# Fitting a minibinder to a bacterial ferredoxin

Let's begin on the surface that the binder covers. Our target is a bacterial ferredoxin, and this face of it is made mostly of loops and short stretches of helix. Prolines, valines and leucines offer nonpolar surface, with polar and charged side chains alongside them.

Here is the target: MSRLASVPQVYVITDPCVDVKDASCVEVCPVDCIHTSDDDRICYIDPTECTGCNLCLPACPVGAIFVDGGSPSAPAAWTEVNALWFRDPAAARARVDDLAR

And here is our starting design, a 92-residue minibinder with three helices: PPPPTPEEALRNRRDIAREIGRDMRRMIRQEGLELSKRDKRELFSEFGSQNPEIFAAFRGPVPLRRLRRFKRIVLASFLAILLRLKAEILAQ

Here is the predicted structure of the unmutated complex.
């Protein structure tokens, strides 16, 4: 049952989430790949776990969630920040501060 | 009844998305499955590919009744995929 022509879409949380953190996306994610902490200004989607199920996009009240490579696409810097948090949360935090100014 | 306001539409969309997510988790537990990372990825990737209409349902101010019907259709599709995956796992 291979879908060779179909690659799962990955979702990315972007700058409208900054200092909002409604977190409805965390609640709806069926694979629990969206995380945050009290020290973070956004939520982050783990691109290695995201299945492309589409549930988080309608759950976000500020429209912060985009498909990587979609139309419109998530900006590359925000794609990188989401992935970075799962390796180095402090570095991701600093990057969010730089991007949000 | 009049169409929902933009604020009502956003709230309804969020509430329905939260209900769908909750119900999917419950369905997995009710089938007694402890899905590996690979199995979850297969399940939800297949679900996403078969349900492009999720975006269409949220394009504008849709009556709550239509969102609820959409939820039922989505969950029925999910259950069919889940049961097919369960059968494949049990056949191993």
């Amino acid at each position: 049952m291979s879908r060779l022509a179909s690659v799962p879409q990955v979702y990315v949380i972007t700058d409208p989430c900054v200092d909002v953190k409604d977190a409805s996306c965390v609640e709806v994610c069926p694979v629990d790949c969206i995380h945050t902490s009290d020290d973070d200004r956004i939520c982050y989607i783990d691109p290695t776990e995201c299945t492309g199920c589409n549930l988080c996009l309608p759950a976000c009240p500020v429209g912060a969630i985009f498909v990587d490579g979609g139309s419109p696409s998530a900006p590359a810097a925000w794609t990188e920040v989401n992935a970075l948090w799962f390796r180095d949360p402090a570095a991701a935090r600093a990057r969010v501060d730089d991007l949000a100014r | 009844p009049p169409p929902p306001t933009p604020e009502e539409a956003l709230r309804n969309r969020r509430d329905i998305a939260r209900e769908i997510g909750r119900d999917m988790r419950r369905m997995i537990r009710q089938e007694g499955l402890e899905l590996s990372k690979r199995d979850k990825r297969e399940l939800f990737s297949e679900f996403g590919s078969q349900n492009p209409e999720i975006f269409a349902a949220f394009r504008g101010p849709v009556p709550l009744r239509r969102l609820r019907r959409f939820k039922r259709i989505v969950l029925a599709s999910f259950l069919a995929i889940l049961l097919r995956l369960k059968a494949e796992i049990l056949a191993q």

Every structure I describe is computed, and every effect on binding is a judgment drawn from the modelled interface, with nothing measured.

At the start, the binder's first helix lies across target residues that include Glu27, Val28 and Leu55, while its second follows the target loop from Glu49 to Asn54. We build each candidate from the best design so far, which I'll call the current lead, and compare the two.

## R18Y and R41S

Our first candidate replaces two binder arginines. Arg18, in the first helix, rests against target Glu27 and Val28 and forms a salt bridge with the glutamate. Arg41, in the second helix, lies against target Thr51.

The binder bearing R18Y and R41S is predicted to stick less well than the current lead. Tyr18 keeps only the Val28 contact, and Ser41 hardly reaches Thr51. Other contacts along the first helix go too, including binder Met24 against target Leu55. The lost salt bridge is a plausible cause, but we can't separate the edits, and we keep neither.

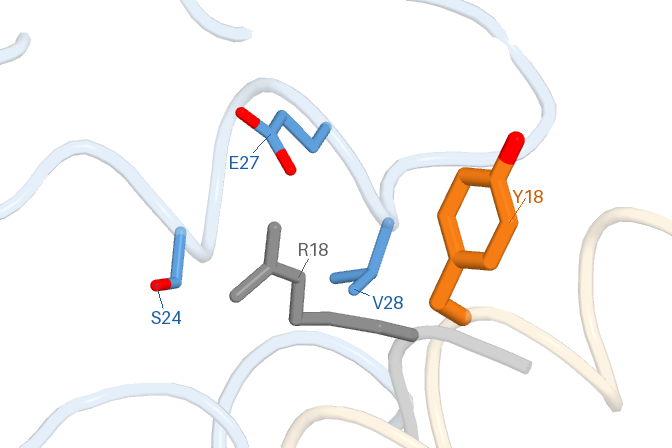
R18Y beside target Ser24, Glu27 and Val28, with the old side chain in gray, the new one in orange and target residues in blue. In every panel, a dashed line is a polar contact in that particular model; a bond that most other predictions lack is treated as absent in the text.

## R18D

Now we change binder Arg18 alone, turning the partner of target Glu27 into an aspartate.

R18D renders the binder less potent in the prediction, and the modelling doesn't settle on a reliable pose. We can still reason that a negative charge beside Glu27 would be unwelcome. Both replacements at this position remove the positive charge, so it probably matters. Arg18 stays.

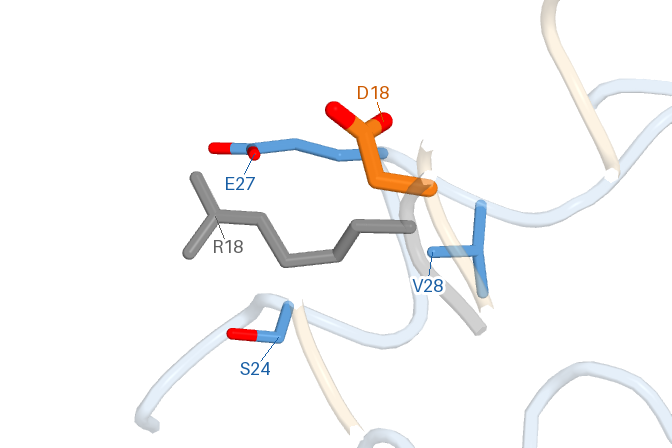
R18D with target Ser24, Glu27 and Val28.

## I54L

Binder Ile54, in the second helix, has no consistent contact with the target. Here it becomes its isomer, leucine.

The expectation is that I54L leaves binding about unchanged. The leucine does reach target Asn54 and Leu55, but binder Arg25 loses its hydrogen bond to the backbone of target Glu27. Perhaps gain and loss cancel. We keep the isoleucine.

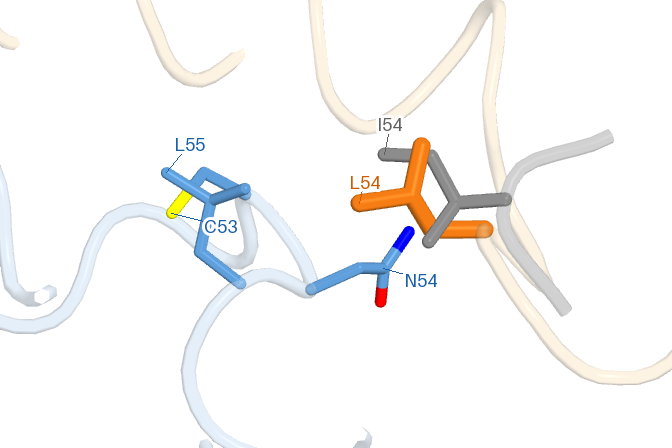
I54L with target Cys53, Asn54 and Leu55.

## R84W

Over in the third helix, binder Arg84 also lacks a steady partner on the target. This candidate puts tryptophan there.

Set against the current lead, R84W comes out about equal in computed binding. The tryptophan finds no lasting contact either, which suggests that bulk here has little to work with. Elsewhere, binder Arg18 stops packing against target Glu27, and binder Ser45 loses its hydrogen bond to the backbone of target Thr51, at no evident cost. We leave the edit behind.

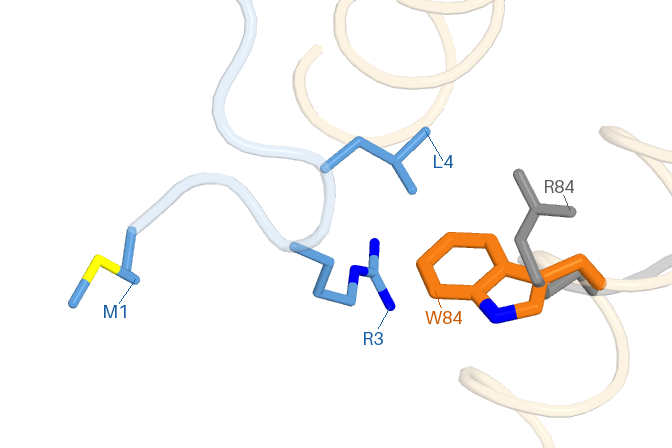
R84W with target Met1, Arg3 and Leu4.

## K40Q and F47L

Back in the second helix, binder Lys40 leans on target Val31, and binder Phe47 on target Cys53. They become glutamine and leucine.

With K40Q and F47L, the binder is expected to hold the target less well than the current lead does. There is no dependable pose from which to read contacts. Both new side chains are shorter, so lost packing is conceivable, but either edit could be responsible. Both are dropped.

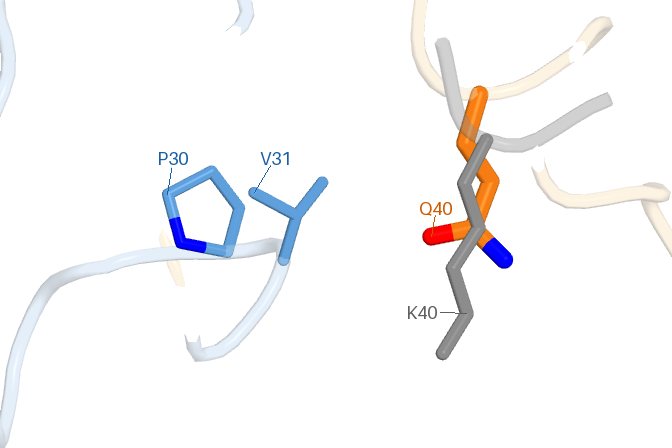
K40Q with target Pro30 and Val31.

## I54A

We return to binder Ile54, which has no steady hold on the target, and trim it to alanine.

I54A makes the modelled binder neither noticeably more nor less potent. Alanine makes no stable contact, while binder Met24 leaves target Leu55 and binder Arg25 loses its bond to the backbone of target Glu27. Taken with the leucine result, this suggests a tolerant position. The current lead stands.

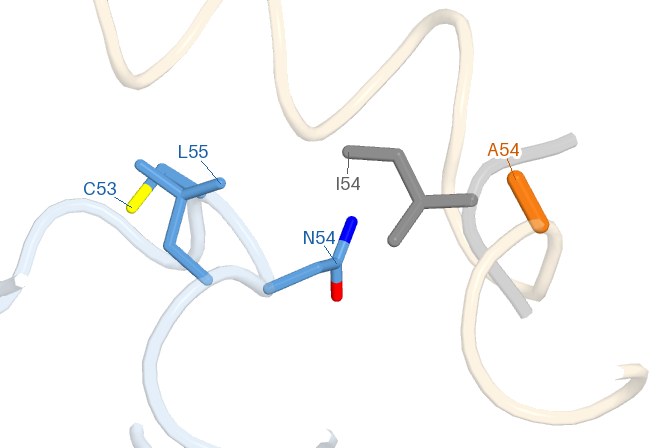
I54A with target Cys53, Asn54 and Leu55.

## R13I and K37E

Binder Arg13, in the first helix, only grazes target Pro58. Binder Lys37, in the second, lies against target Glu49 and forms a salt bridge with it. We make them isoleucine and glutamate.

The prediction is that R13I and K37E together weaken binding, and the candidate can't be placed on the target with confidence. I suspect repulsion between the new glutamate and target Glu49, although nothing isolates that from the loss of Arg13. Neither edit goes forward.

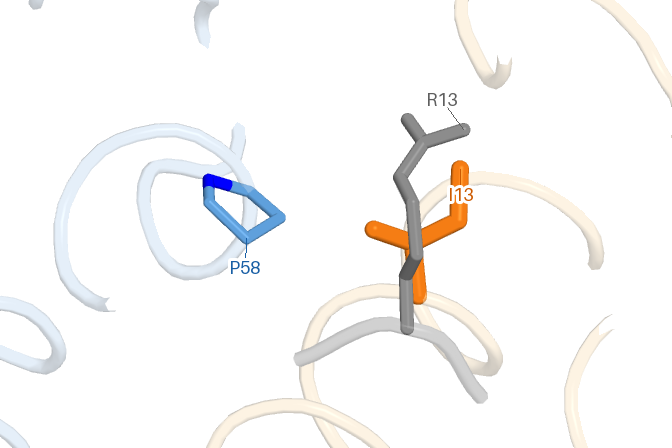
R13I with target Pro58.

## F58M and A91Q

Binder Phe58, in the second helix, sits against target Pro58, which happens to share its number. Binder Ala91, in the third helix, has no regular target contact. They become methionine and glutamine.

Compared with the current lead, this pair comes out ahead in predicted binding. Met58 still covers the proline, Gln91 finds no steady partner, and binder Arg41 gains a hydrogen bond to the backbone of target Glu49. A flexible methionine may let the helix settle more comfortably, but we can't credit either edit alone. We carry both forward in a new lead.

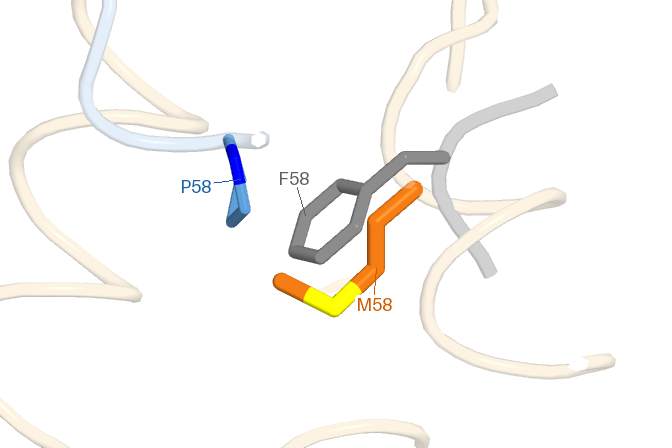
F58M with target Pro58.

## F44I

Binder Phe44, in the second helix, spreads across target Pro30, Thr51 and Cys53. What happens with isoleucine?

The F44I binder is computed to stick less well than the current lead. Isoleucine keeps Pro30 and Cys53 but trades Thr51 for target Val31, and binder Glu88 gains a salt bridge with target Arg3. The broad ring probably spans these target loops better than a smaller, branched side chain can. Phe44 stays.

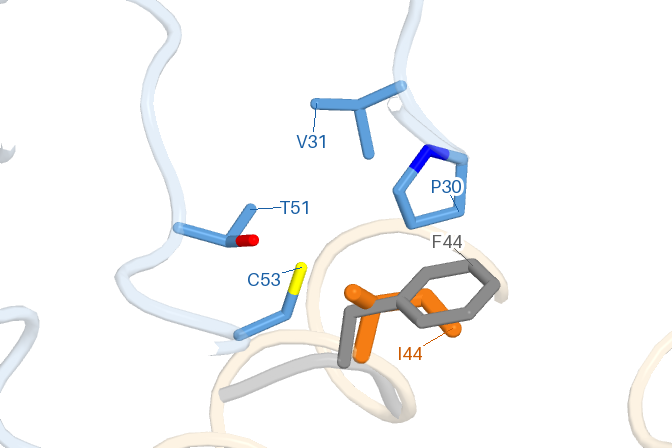
F44I with target Pro30, Val31, Thr51 and Cys53.

## E46Y

Binder Glu46, also in the second helix, just brushes Ala5 near the target's amino terminus. This candidate makes it tyrosine.

E46Y leaves the binder's predicted potency about where it was. Yet the ring lies against target Leu4, Ala5 and Ser6, and binder Arg13 gains a hydrogen bond to the backbone of target Pro58. Chain ends are often mobile, so packing against this one may be worth little. We don't keep the edit.

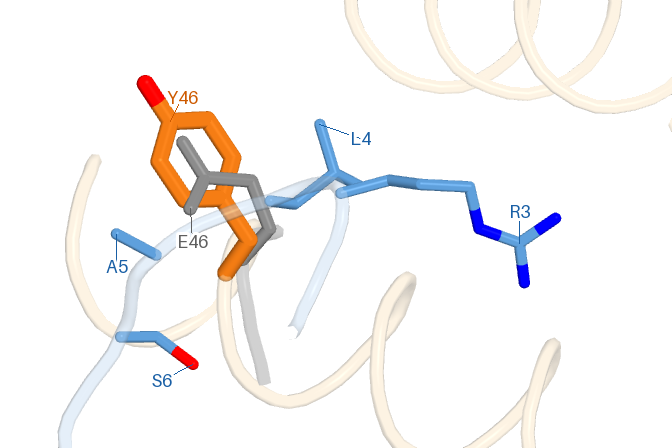
E46Y with target Arg3, Leu4, Ala5 and Ser6.

## F55L

Farther along that helix, binder Phe55 touches target Asn54, Leu55 and Pro58 in the current lead. We replace it with leucine.

The expectation is that F55L weakens binding. Of those partners, the leucine retains only Asn54, and binder Met58 also comes away from the proline. Binder Phe44 picks up target Val31 and binder Arg59 picks up target Leu57, apparently without compensating. The ring's reach seems to matter, and we keep Phe55.

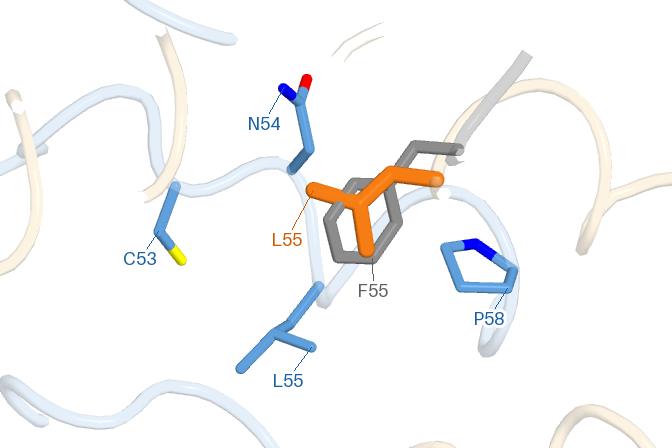
F55L with target Cys53, Asn54, Leu55 and Pro58.

## E46W

Here is binder Glu46 again, with its faint touch on target Ala5, this time changed to tryptophan.

Next to the current lead, E46W is roughly equivalent in modelled binding. Tryptophan rests on target Leu4 and hydrogen bonds to its backbone. Target Arg3 gains a salt bridge with binder Glu42 but also comes near the like charge of binder Arg38. Neither aromatic replacement helps, which again suggests that this stretch offers little reward. Glu46 remains.

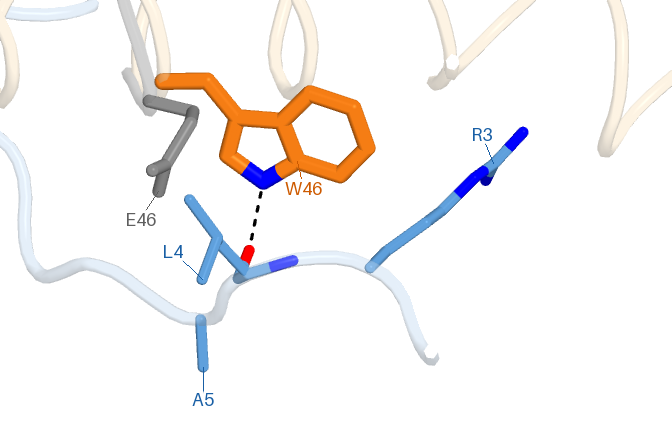
E46W with target Arg3, Leu4 and Ala5.

## S45Q

Next door, binder Ser45 only skims target Pro8 and Thr51 in the current lead. We lengthen it to glutamine.

The binder bearing S45Q is predicted to stick about as well as the current lead. Glutamine now packs against both target residues, and the contacts don't explain why that brings no benefit. We stay with serine.

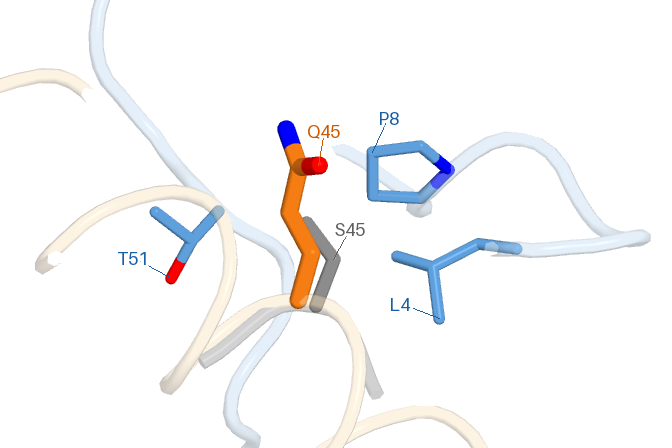
S45Q with target Leu4, Pro8 and Thr51.

## G21L

In the first helix, binder Gly21 makes only glancing contact with target Leu55. It becomes leucine.

G21L renders the binder far more potent in the prediction. The new side chain nestles against target Val28, Pro30 and Leu55. Binder Ala17 lets go of target Pro58, and target Glu27 loses its packing with binder Arg18 and a salt bridge with binder Arg22. Burying the nonpolar patch probably outweighs those losses, and leucine also favors a helix much more than glycine does. This candidate becomes the current lead.

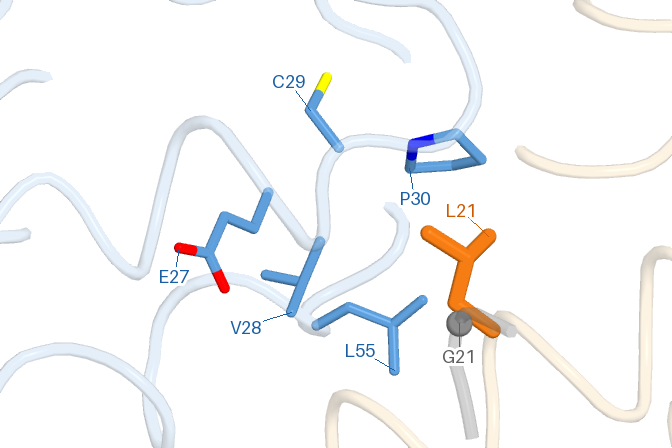
G21L with target Glu27, Val28, Cys29, Pro30 and Leu55.

## P52R

Binder Pro52 lies within the second helix and scarcely meets target Asn54. We change it to arginine.

The computed verdict is that P52R strengthens binding. The arginine extends to lie against target Gln9. That contact may help, and so may removing a proline, which cannot donate a backbone hydrogen bond to its helix. We can't tell those explanations apart, but the edit joins the current lead.

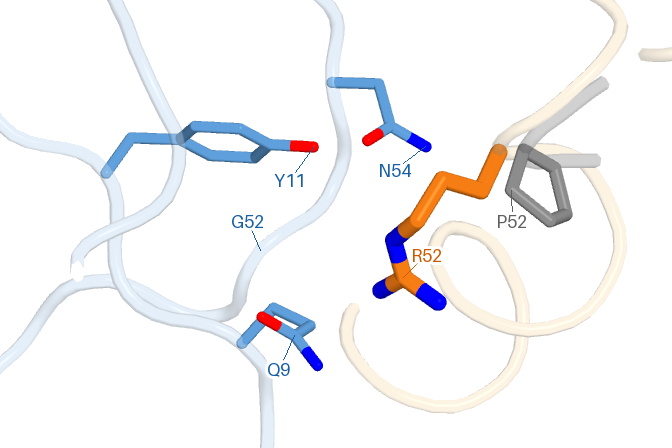
P52R with target Gln9, Tyr11, Gly52 and Asn54.

## G48N

A helical turn away, the backbone of binder Gly48 hydrogen bonds to target Asn54. This candidate puts asparagine there.

Against the current lead, G48N comes out worse in predicted binding. Notice how much the asparagine touches: it hydrogen bonds to target Tyr11, Asn54 and the backbone of Gly52, and packs along Gly52, Cys53 and Asn54. Binder Arg25 and Lys37 gain contacts too. But binder Leu21 loses target Leu55, and binder Arg52 loses target Gln9. I infer that a side chain at this close approach shifts the binder off more useful packing, while the new hydrogen bonds largely replace bonds to water. We keep glycine.

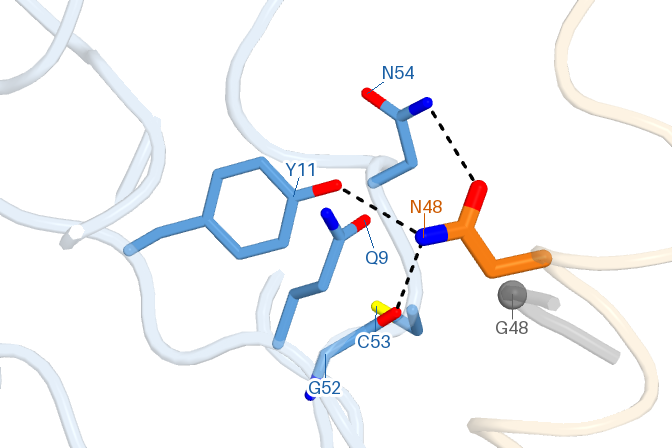
G48N with target Gln9, Tyr11, Gly52, Cys53 and Asn54.

## The design with G21L, P52R, F58M and A91Q

The best design of the series carries these four edits. Its predicted binding is far better than the starting design's, and its interface is modelled with confidence.

Here is its sequence: PPPPTPEEALRNRRDIAREILRDMRRMIRQEGLELSKRDKRELFSEFGSQNREIFAAMRGPVPLRRLRRFKRIVLASFLAILLRLKAEILQQ

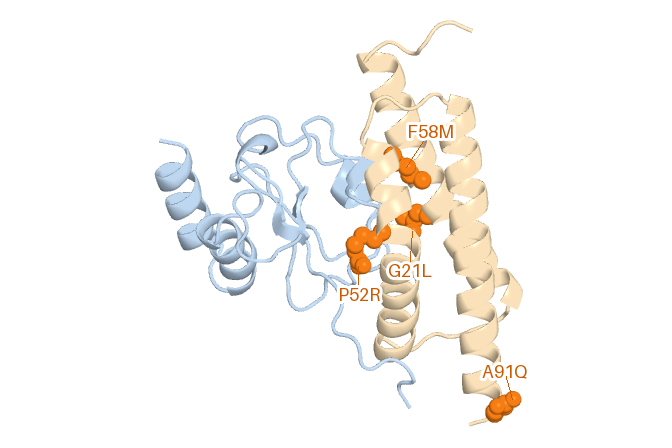
The whole final complex, with the target in pale blue, the binder in pale orange and the side chains that differ from the start as orange spheres.

So what does this target want? Above all, the predictions favor covering its nonpolar surface. That means leucine at binder position 21 against target Val28, Pro30 and Leu55, phenylalanine at 44 over target Pro30 and Thr51, and phenylalanine at 55 across target Asn54, Leu55 and Pro58. They prefer glycine to asparagine at binder position 48, and arginine to proline at 52. Binder Met58 is supported only in company with Gln91.

Around that core, the predictions favor positive side chains facing the target's acids: binder Arg14 with target Asp22, Arg18 with Glu27, and Lys37 with Glu49. Of these, only Arg18 is tested on its own.

They argue against putting acids opposite those acids, shrinking the binder's rings at 44 and 55, or crowding position 48. Extra contacts from binder positions 45, 46 and 54 bring no predicted gain, so judge a side chain by which surface it covers and by what it displaces.